# Fitting a Nanobody to the Face of an Acyl Carrier Protein

The target was an acyl carrier protein from Oscillospiraceae, one of the small proteins that carry growing acyl chains during fatty acid synthesis. The binder was a nanobody of 113 residues. Structures and outcomes alike were computed with a structure prediction model, not measured in the lab.

Target sequence: MVKEKIIEMLAEATDVEASTITLDTKFSDLGVDSLDMTEMCMDLEDEFGIEFTPSPEITTVGKLVEAVEKLTNED

Starting nanobody sequence: QVQLVESGGGLVQPGRSLRLSCAASGYTISNKEVAWYRQAPGKQRELVASIHEGGSTRYADSVKGRFTISRDNGKNTVYLQMNSLKPEDTAVYYCNVFFSDYWGQGTQVTVSS

The two are predicted to dock like this:
């Protein structure tokens, strides 16, 4: 689902064990670069059929999950 | 001790130019997407421009052709060159690193005759 997909993508991008990534994890603590984040956002748009624009409140894994779920659920 | 410091704001007449700077310390922004936002009194904060680590830029329709975002990774700084300023550009301008809680305190730009 959305949470699991995002965690999987982050684990691949950062070489961090997926089991250590939680909804409270900050992207700034994972050290992801903007290329990785852009690719992940594009993949999420394709996977879930949404149009996603980053906003300044999306600072943790959980906030990204919320934003994506909101867009998918508004169908 | 991450700090983003905006500077370069001021009071200017319409049609003049300003250059804003966003200097980062304690944090490297060369591999991050950095954005300028602005918030005018009584309005919601809006994206003005952003620059990706690969150099791709994005602009709000209201500023296209007048504003240019750039970066100097050697100085860990992002700039916003604002030409042909209009009264509707009056706002507090903030820089932000996407997907972070890092914001500057803002710099006031006032365009008035």
């Amino acid at each position: 689902m959305v949470k699991e997909k995002i965690i999987e993508m982050l684990a691949e991008a950062t070489d961090v064990e997926a089991s250590t990534i939680t909804l409270d994890t900050k992207f700034s603590d994972l050290g992801v670069d903007s290329l990785d984040m852009t690719e992940m956002c594009m993949d999420l748009e394709d996977e879930f059929g949404i149009e996603f624009t980053p906003s300044p409140e999306i600072t943790t894994v959980g906030k990204l999950v919320e934003a994506v779920e909101k867009l998918t659920n508004e169908d | 001790q991450v700090q983003l410091v905006e500077s370069g704001g001021g009071l200017v007449q319409p049609g003049r130019s300003l250059r804003l700077s966003c200097a980062a310390s304690g944090y490297t922004i060369s591999n991050k997407e950095v954005a300028w936002y602005r918030q005018a009194p009584g309005k919601q904060r809006e994206l003005v421009a952003s620059i990706h680590e690969g150099g791709s830029t994005r602009y709000a329709d209201s500023v296209k052709g007048r504003f240019t975002i750039s970066r100097d990774n050697g100085k860990n700084t992002v700039y916003l060159q604002m030409n042909s300023l209009k009264p509707e550009d009056t706002a507090v301008y903030y820089c932000n690193v996407f997907f972070s809680d890092y914001w500057g305190q803002g710099t006031q730009v006032t365009v008035s005759s």

Residues are numbered sequentially along each chain, not by an antibody scheme.

The site posed a mixed chemical problem. Its greasy part comprised the target's Phe27, Met37, Cys41, Phe52, Pro54 and Ile58. Beside it lay polar Ser28, Ser34 and Thr38, with acidic Asp29 and Asp33 and basic Lys26 close by. A binder therefore had to offer nonpolar surface, hydrogen bonds and well-placed charge together.

In the starting model, the binder's Phe99 (CDR3) covered Phe27, Met37, Pro54 and Ile58, while His52 (CDR2) met Ser34, Leu35 and Thr38. Asp101 (CDR3) formed a salt bridge with Lys26, and Glu53 (CDR2) bonded to Ser34 but sat near the like-charged Asp33. Framework residues Tyr37 and Trp103 rested on Pro56.

Each trial altered the best design so far. A variant took over that role only if it was predicted to bind better.

## Trial 1: p.Ser100Thr and p.Asp101Glu

In our computational screen, p.Ser100Thr with p.Asp101Glu, both in CDR3, was predicted to strengthen binding, and the pair was carried forward. Ser100 had only grazed Pro56, Ile58 and Thr59; Thr100 lay against Ser28. Glu101 kept the salt bridge with Lys26 and added a hydrogen bond to Ser28, perhaps because glutamate is longer at the same charge. Phe98 lost its contact with Pro54.

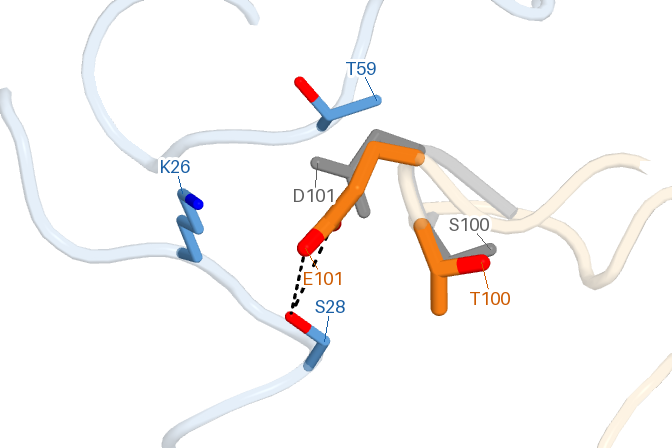
Close-up of p.Ser100Thr and p.Asp101Glu, with the old side chains gray, the new ones orange, and the target's Lys26, Ser28 and Thr59 blue. The close-ups each come from a single predicted structure, whose polar contacts are dashed; only those that persist from model to model count as bonds in the text.

## Trial 2: p.Glu33Tyr, p.His52Gln and p.Phe99Tyr

The variant with p.Glu33Tyr (CDR1), p.His52Gln (CDR2) and p.Phe99Tyr (CDR3) was predicted to bind more strongly than the best design so far, and it took over that role. Glu33 had hardly met Ser34; Tyr33 packed on Pro54, and its backbone hydrogen-bonded to Ser34. Gln52 lost histidine's steady contacts. Tyr99 gave up Ile58 but reached Cys41, while Glu53 gained a bond to Thr38 and no longer crowded Asp33. An aromatic ring probably suited Pro54 better than a charged side chain did.

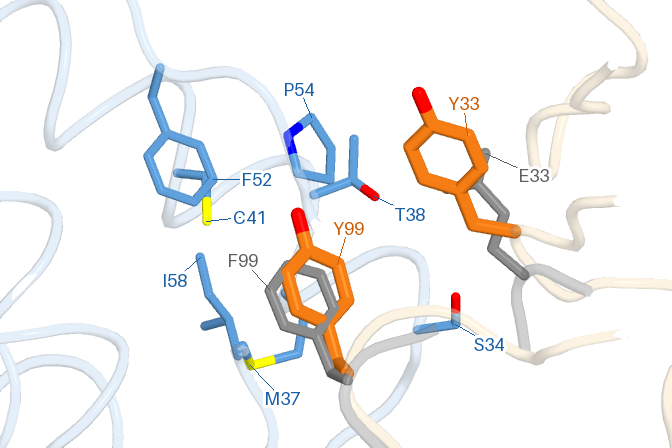
Close-up of p.Glu33Tyr and p.Phe99Tyr near the target's Ser34, Met37, Thr38, Cys41, Phe52, Pro54 and Ile58.

## Trial 3: p.Tyr33Phe and p.Phe98Thr

The predicted effect of p.Tyr33Phe (CDR1) with p.Phe98Thr (CDR3) on binding was strongly negative, so the best design so far stayed in place. Phe33 kept both the backbone hydrogen bond to Ser34 and the packing on Pro54. Thr98 held Pro54 but lost Phe98's contact with Ser55, and Tyr99 gained Phe52. These modest shifts do not explain so large a drop.

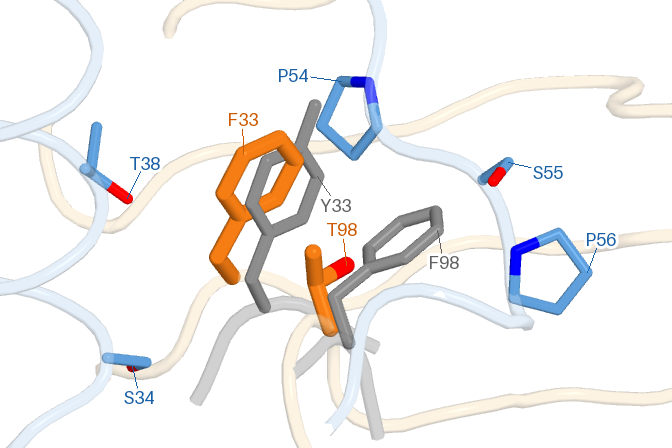
Close-up of p.Tyr33Phe and p.Phe98Thr near the target's Ser34, Thr38, Pro54, Ser55 and Pro56.

## Trial 4: p.Tyr99Trp and p.Thr100Leu

Predicted binding by the variant with p.Tyr99Trp and p.Thr100Leu, neighbors in CDR3, trailed that of the best design so far by a wide margin, and neither was kept. Tyr99 had packed on Phe27, Met37, Cys41 and Pro54, whereas Thr100 only brushed Thr59. The model gave the variant no dependable placement. Tryptophan's extra bulk may have been hard to fit in Tyr99's place.

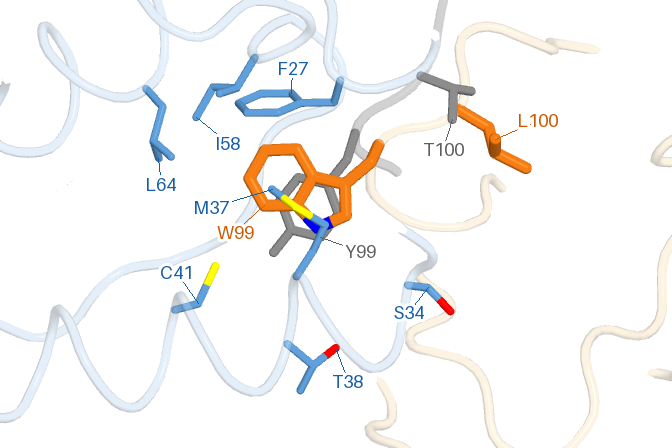
Close-up of p.Tyr99Trp and p.Thr100Leu near the target's Phe27, Ser34, Met37, Thr38, Cys41, Ile58 and Leu64.

## Trial 5: p.Tyr33Val and p.Thr100Ser

In our computational screen, p.Tyr33Val (CDR1) with p.Thr100Ser (CDR3) was predicted to weaken binding greatly, and the pair was dropped. Tyr33 had packed on Pro54 and bonded to Ser34 through its backbone; Thr100 lay at the margin, near Thr59. No trustworthy binding arrangement emerged for the variant. Valine has no aromatic ring to set against the proline, which may have contributed.

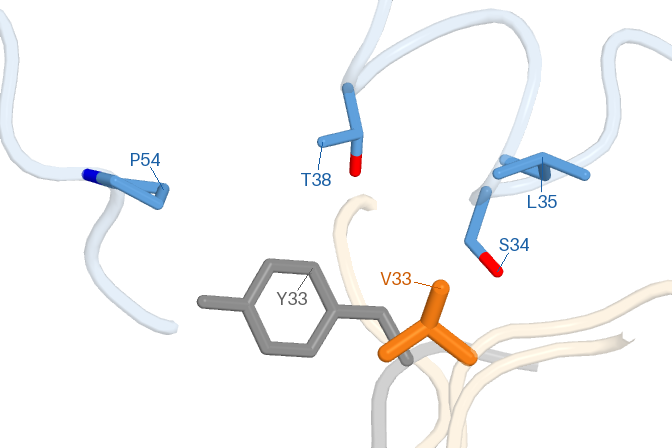
Close-up of p.Tyr33Val near the target's Ser34, Leu35, Thr38 and Pro54.

## Trial 6: p.Lys32Arg and p.Tyr99Phe

The variant with p.Lys32Arg (CDR1) and p.Tyr99Phe (CDR3) was predicted to bind less strongly than the best design so far, which remained unchanged. Arg32 shifted from Ser34 to Asp33. Phe99 kept tyrosine's contacts and added Phe52 and Ile58, yet Tyr33 lost its backbone hydrogen bond to Ser34, and Glu53 lost its contacts there. The added greasy contact probably did not repay the polar losses.

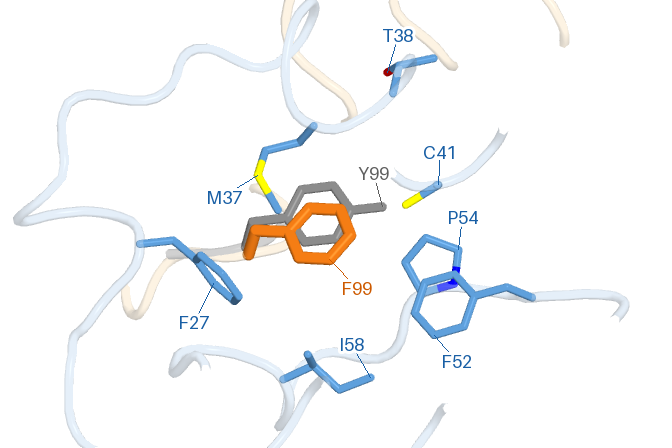
Close-up of p.Tyr99Phe near the target's Phe27, Met37, Thr38, Cys41, Phe52, Pro54 and Ile58.

## Trial 7: p.Lys32Gly and p.Glu101Val

The predicted effect of p.Lys32Gly (CDR1) with p.Glu101Val (CDR3) on binding was strongly negative, and neither went forward. Lys32 had packed on Ser34, and Glu101 had hydrogen-bonded to Ser28. The variant's pose was too uncertain to read new contacts from. One likely cost was that valine's side chain cannot form the hydrogen bond that glutamate made.

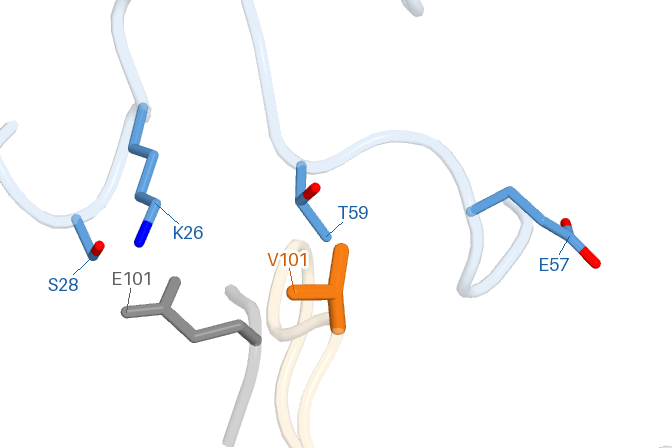
Close-up of p.Glu101Val, laid onto the earlier design's pose, near the target's Lys26, Ser28, Glu57 and Thr59.

## Trial 8: p.Glu53Met and p.Glu101Ser

Predicted binding by the variant with p.Glu53Met (CDR2) and p.Glu101Ser (CDR3) fell far short of that of the best design so far, which was retained. Glu53 had bonded to Ser34 and Thr38 and packed on Ser34 and Leu35, while Glu101 had bonded to Ser28. The model found no reliable pose. Both replacements removed a negative charge, and methionine also gave polar neighbors little to bond with.

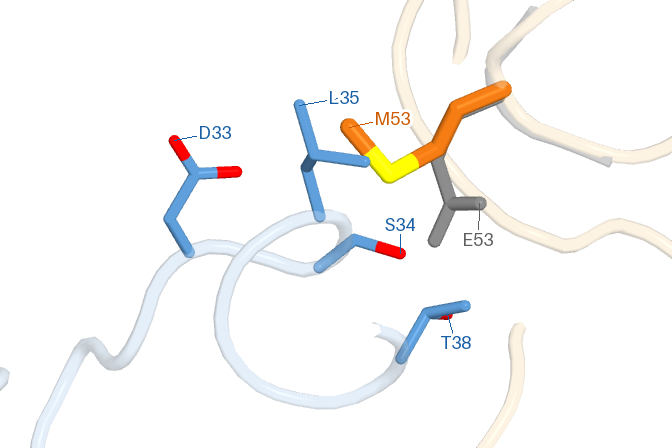
Close-up of p.Glu53Met, laid onto the earlier design's pose, near the target's Asp33, Ser34, Leu35 and Thr38.

## Trial 9: p.Tyr33Ile, p.Phe98Ile and p.Tyr99Phe

In our computational screen, p.Tyr33Ile (CDR1) with p.Phe98Ile and p.Tyr99Phe (both CDR3) was predicted to weaken binding greatly, so all three were set aside. Ile33 moved from Pro54 to Ser34 and lost the backbone hydrogen bond; Ile98 hardly met Pro54. Phe99 gained Ile58, Asn31 regained Asp33 and Ser34, and Gln52 bonded to Thr38, but Lys32 and Glu53 let go of Ser34. Losing two aromatic rings beside Pro54 may have outweighed the gains.

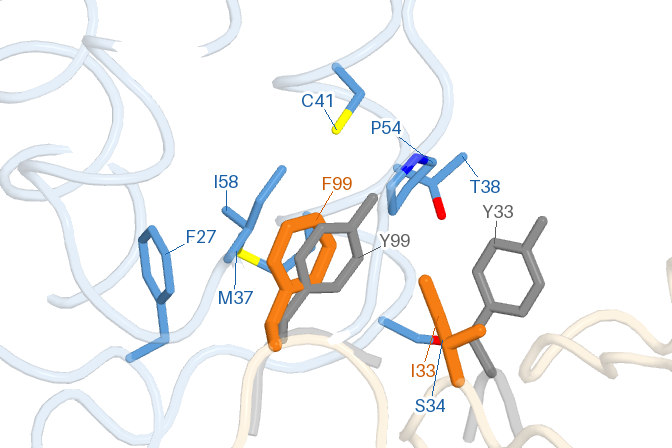
Close-up of p.Tyr33Ile and p.Tyr99Phe near the target's Phe27, Ser34, Met37, Thr38, Cys41, Pro54 and Ile58.

## Trial 10: p.Lys32Asp, p.Glu53Asp and p.Tyr99Leu

The variant with p.Lys32Asp (CDR1), p.Glu53Asp (CDR2) and p.Tyr99Leu (CDR3) was predicted to bind far less strongly than the best design so far, which stayed as it was. The replaced residues had met Ser34 (Lys32), Ser34, Leu35 and Thr38 (Glu53), and the greasy patch (Tyr99). No pose could be trusted for the variant. An acid at position 32 may have been repelled by nearby Asp33.

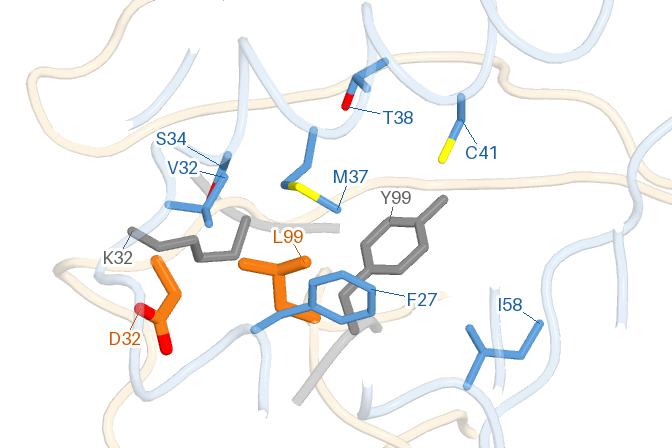
Close-up of p.Lys32Asp and p.Tyr99Leu near the target's Phe27, Val32, Ser34, Met37, Thr38, Cys41 and Ile58.

## Trial 11: p.Thr28Asp and p.Phe98Tyr

The predicted effect of p.Thr28Asp (CDR1) with p.Phe98Tyr (CDR3) on binding was positive, and both were carried forward. Neither Thr28 nor Asp28 made steady contact with the target. Tyr98 packed on Pro54 and Ser55 just as Phe98 had. The contacts therefore leave the improvement unexplained.

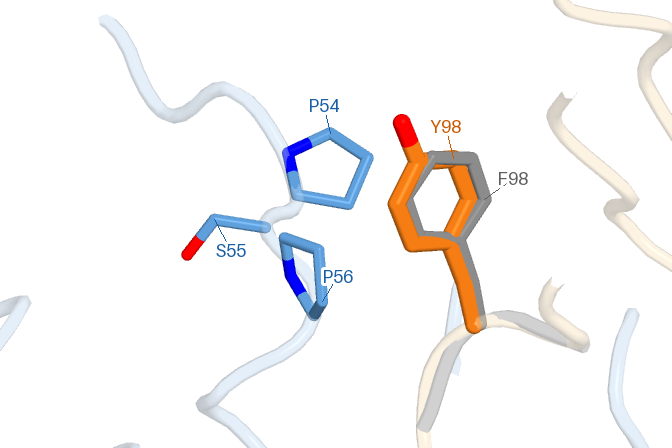
Close-up of p.Phe98Tyr near the target's Pro54, Ser55 and Pro56.

## Trial 12: p.Tyr98Phe and p.Tyr99Phe

Predicted binding by the variant with p.Tyr98Phe and p.Tyr99Phe, both in CDR3, trailed that of the best design so far by a wide margin, so both tyrosines stayed. Phe98 kept Pro54 and Ser55. Phe99 held Met37, Cys41 and Pro54 and added Phe27, Phe52 and Ile58, but Glu53 lost its hydrogen bond and packing at Ser34. Removing two polar hydroxyls may have made this mixed surface a poorer match.

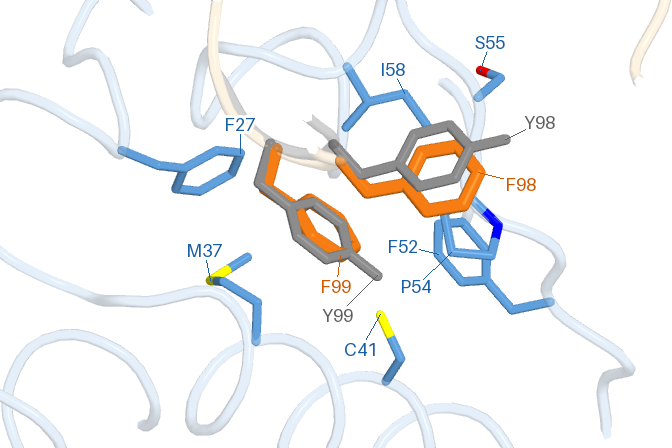
Close-up of p.Tyr98Phe and p.Tyr99Phe near the target's Phe27, Met37, Cys41, Phe52, Pro54, Ser55 and Ile58.

## Trial 13: p.Lys32Thr and p.Glu101Thr

In our computational screen, p.Lys32Thr (CDR1) with p.Glu101Thr (CDR3) was predicted to weaken binding greatly, and the pair was not kept. Lys32 had packed on Ser34 and Glu101 had hydrogen-bonded to Ser28. The variant's placement remained unresolved. Threonine is shorter than either residue it replaced, so both contacts may have been out of reach.

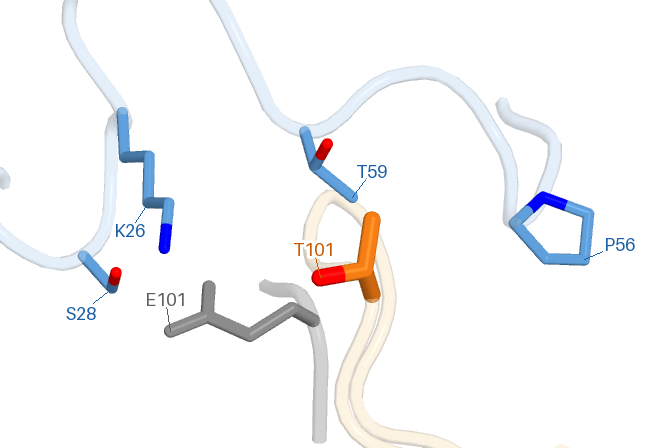
Close-up of p.Glu101Thr, laid onto the earlier design's pose, near the target's Lys26, Ser28, Pro56 and Thr59.

## Trial 14: p.Lys32Gln and p.Asn96Met

The variant with p.Lys32Gln (CDR1) and p.Asn96Met (CDR3) was predicted to bind more strongly than the best design so far, and it replaced that design. Where Lys32 had met only Ser34, Gln32 packed on Asp33, Ser34 and Leu35; its side chain bonded to Asp33 and to the backbone of Ser34 and Leu35. Met96 packed on Pro56, which Asn96 had scarcely met. Tyr27 gained a bond to Ser34's backbone and Tyr99 gained Phe52 and Ile58, though Glu53 lost Ser34 and Thr38. Glutamine's neutral amide, able to both donate and accept hydrogen bonds, plausibly suited this polar edge.

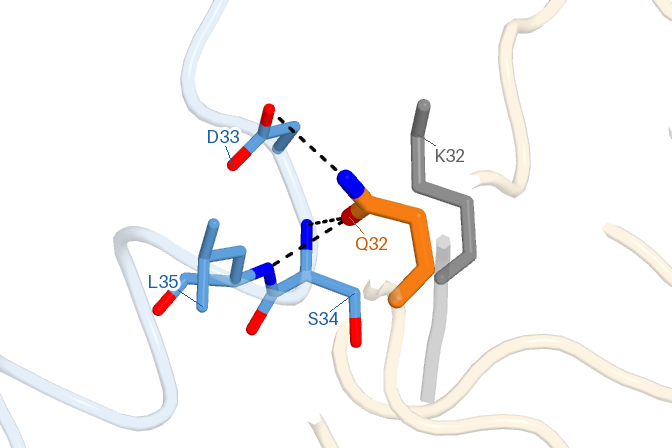
Close-up of p.Lys32Gln near the target's Asp33, Ser34 and Leu35.

## Trial 15: p.Gln32Phe and p.Tyr98Ile

The predicted effect of p.Gln32Phe (CDR1) with p.Tyr98Ile (CDR3) on binding was strongly negative, and the best design so far was kept. Gln32 had supplied the hydrogen bonds around Asp33, Ser34 and Leu35. Tyr98 had packed on Pro54, Ser55 and Pro56, with a backbone bond to Ser34. The model could not place the variant with confidence. Phenylalanine's side chain could not replace glutamine's hydrogen bonds, a probable part of the loss.

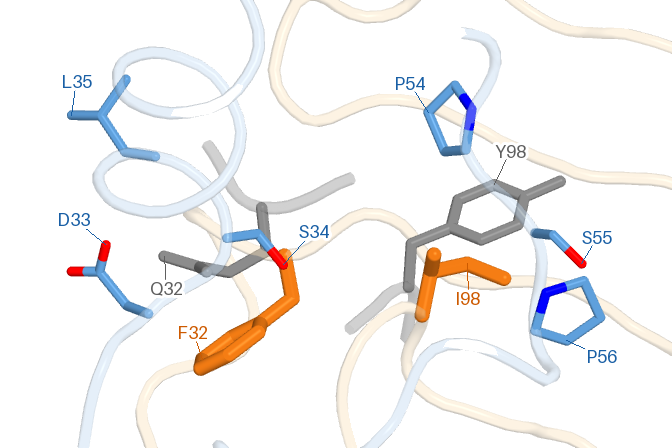
Close-up of p.Gln32Phe and p.Tyr98Ile near the target's Asp33, Ser34, Leu35, Pro54, Ser55 and Pro56.

## Trial 16: p.Gln32Tyr and p.Glu53Val

Predicted binding by the variant with p.Gln32Tyr (CDR1) and p.Glu53Val (CDR2) was far below that of the best design so far, and neither was adopted. Tyr32 kept only the packing on Asp33, and Val53 scarcely met Leu35, on which Glu53 had packed. Asn31 gained a backbone-to-backbone bond with Ser34, but Tyr27 lost its own bond there. The lost hydrogen bonds of Gln32 probably mattered more than the one gained.

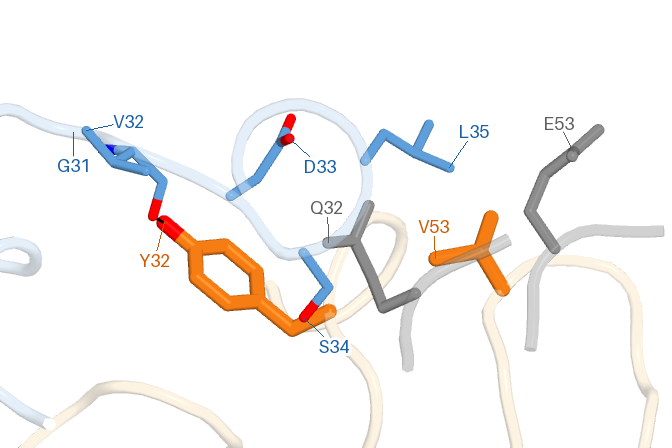
Close-up of p.Gln32Tyr and p.Glu53Val near the target's Gly31, Val32, Asp33, Ser34 and Leu35.

## Trial 17: p.Asn31Trp and p.Gln32Lys

In our computational screen, p.Asn31Trp with p.Gln32Lys, both in CDR1, was predicted to weaken binding greatly, so the best design so far stood. Asn31 had only skimmed Leu35, and Trp31 did no more at Ser34. Lys32 also made just a glancing contact with Ser34. Glu53 recovered its bonds to Ser34 and Thr38, but Tyr27 lost its bond to Ser34's backbone. A bulky aromatic at position 31 apparently found no surface to cover.

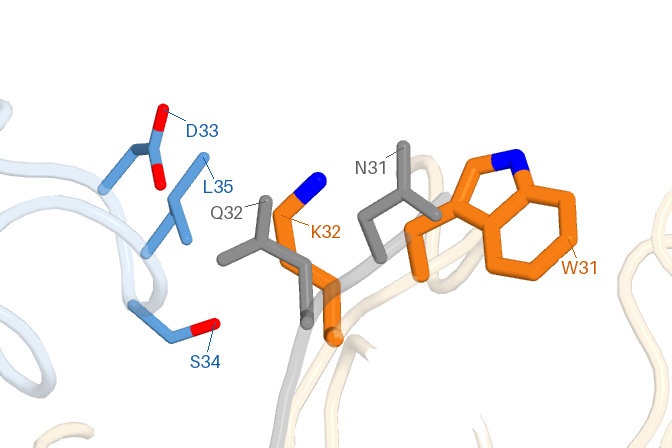
Close-up of p.Asn31Trp and p.Gln32Lys near the target's Asp33, Ser34 and Leu35.

## Trial 18: p.Tyr98His and p.Tyr99Arg

The variant with p.Tyr98His and p.Tyr99Arg, both in CDR3, was predicted to bind far less strongly than the best design so far, and both were rejected. Tyr98 had covered Pro54, Ser55 and Pro56; Tyr99 had covered Met37, Thr38, Cys41, Phe52, Pro54 and Ile58. No convincing pose was obtained. Arginine's charge was probably a poor match for so greasy a patch.

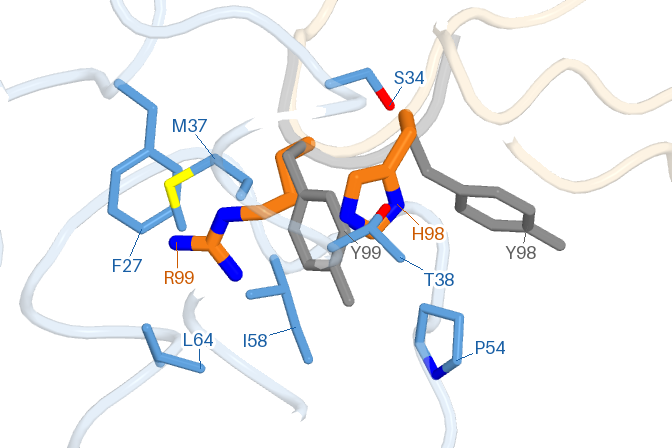
Close-up of p.Tyr98His and p.Tyr99Arg, laid onto the earlier design's pose, near the target's Phe27, Ser34, Met37, Thr38, Pro54, Ile58 and Leu64.

## Trial 19: p.Tyr98Phe and p.Tyr99Phe

The predicted effect of p.Tyr98Phe with p.Tyr99Phe, the CDR3 pair now tried beside Gln32 and Met96, was negative, though less severely than in Trial 12. The tyrosines were kept. Phe98 lost Pro56 and the backbone bond to Ser34. Phe99 gained Phe27 and Ser34 but gave up Thr38. Again, the loss of polar hydroxyls may have outweighed the extra nonpolar contact.

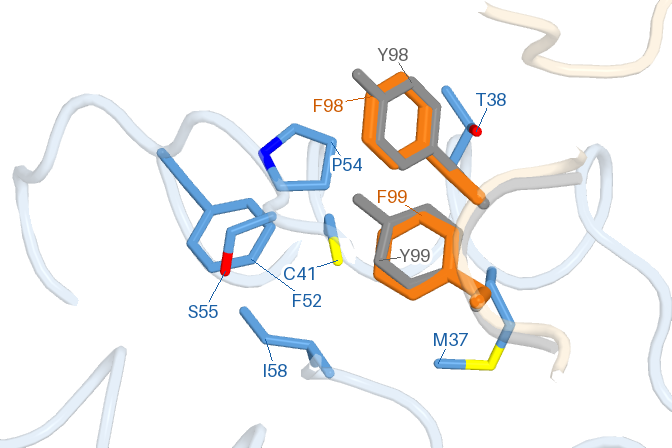
Close-up of p.Tyr98Phe and p.Tyr99Phe near the target's Met37, Thr38, Cys41, Phe52, Pro54, Ser55 and Ile58.

## The best design and what this target wants

The best design overall was the one from Trial 14, predicted to bind far more strongly than the starting nanobody.

Final nanobody sequence: QVQLVESGGGLVQPGRSLRLSCAASGYDISNQYVAWYRQAPGKQRELVASIQEGGSTRYADSVKGRFTISRDNGKNTVYLQMNSLKPEDTAVYYCMVYYTEYWGQGTQVTVSS

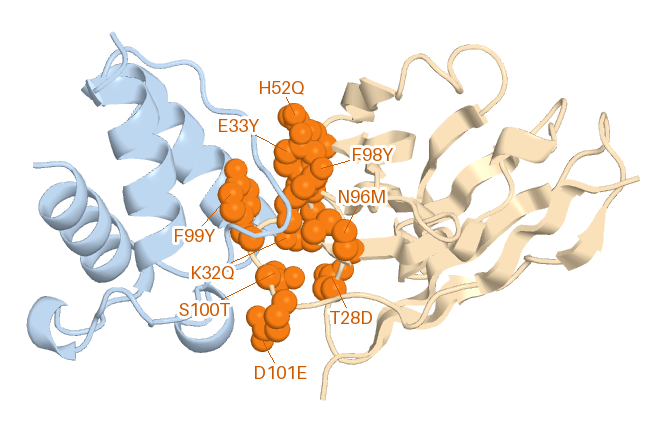
The whole final complex, with the target pale blue, the binder pale orange, and side chains that differ from the start shown as orange spheres.

Every trial combined replacements, so these lessons describe what the predictions favored, not the proven worth of any single residue.

The predictions favored tyrosine at binder positions 33, 98 and 99. Together these residues covered Pro54 and its neighbors, with Tyr99 reaching deepest into the greasy patch. Phenylalanine often kept or even widened the contacts, yet every variant that put it in place of one of these tyrosines fared worse. Aliphatic replacements fared worse too, as did tryptophan or arginine at 99 and histidine at 98.

At position 32, beside Asp33 and Ser34, glutamine was favored for its hydrogen bonds, although it arrived together with Met96. Lysine served in earlier designs, but variants with glycine, threonine, aspartate, arginine or an aromatic there all did worse. Met96 offered nonpolar contact with Pro56 and was never tested alone.

Acids were favored at two places. Glu101 bonded to Ser28, and variants with valine, serine or threonine there lost heavily, even though Glu101 also sat near the like-charged Asp29. Glu53 was best left alone: methionine, aspartate and valine all appeared in much weaker variants, though its own contacts shifted between designs.

Some questions stayed open. Asp28 and Gln52 came in with favorable groups but showed no steady contact in the final model, so their value is unclear. Framework residues Tyr37 and Trp103 rested on Pro56 and were never varied. Overall, the predictions favored aromatic rings with a polar edge over the greasy patch, a neutral hydrogen-bonding side chain beside Asp33, and an acid near Ser28. They argued against charge in the greasy patch and against trading polar contacts for purely nonpolar ones.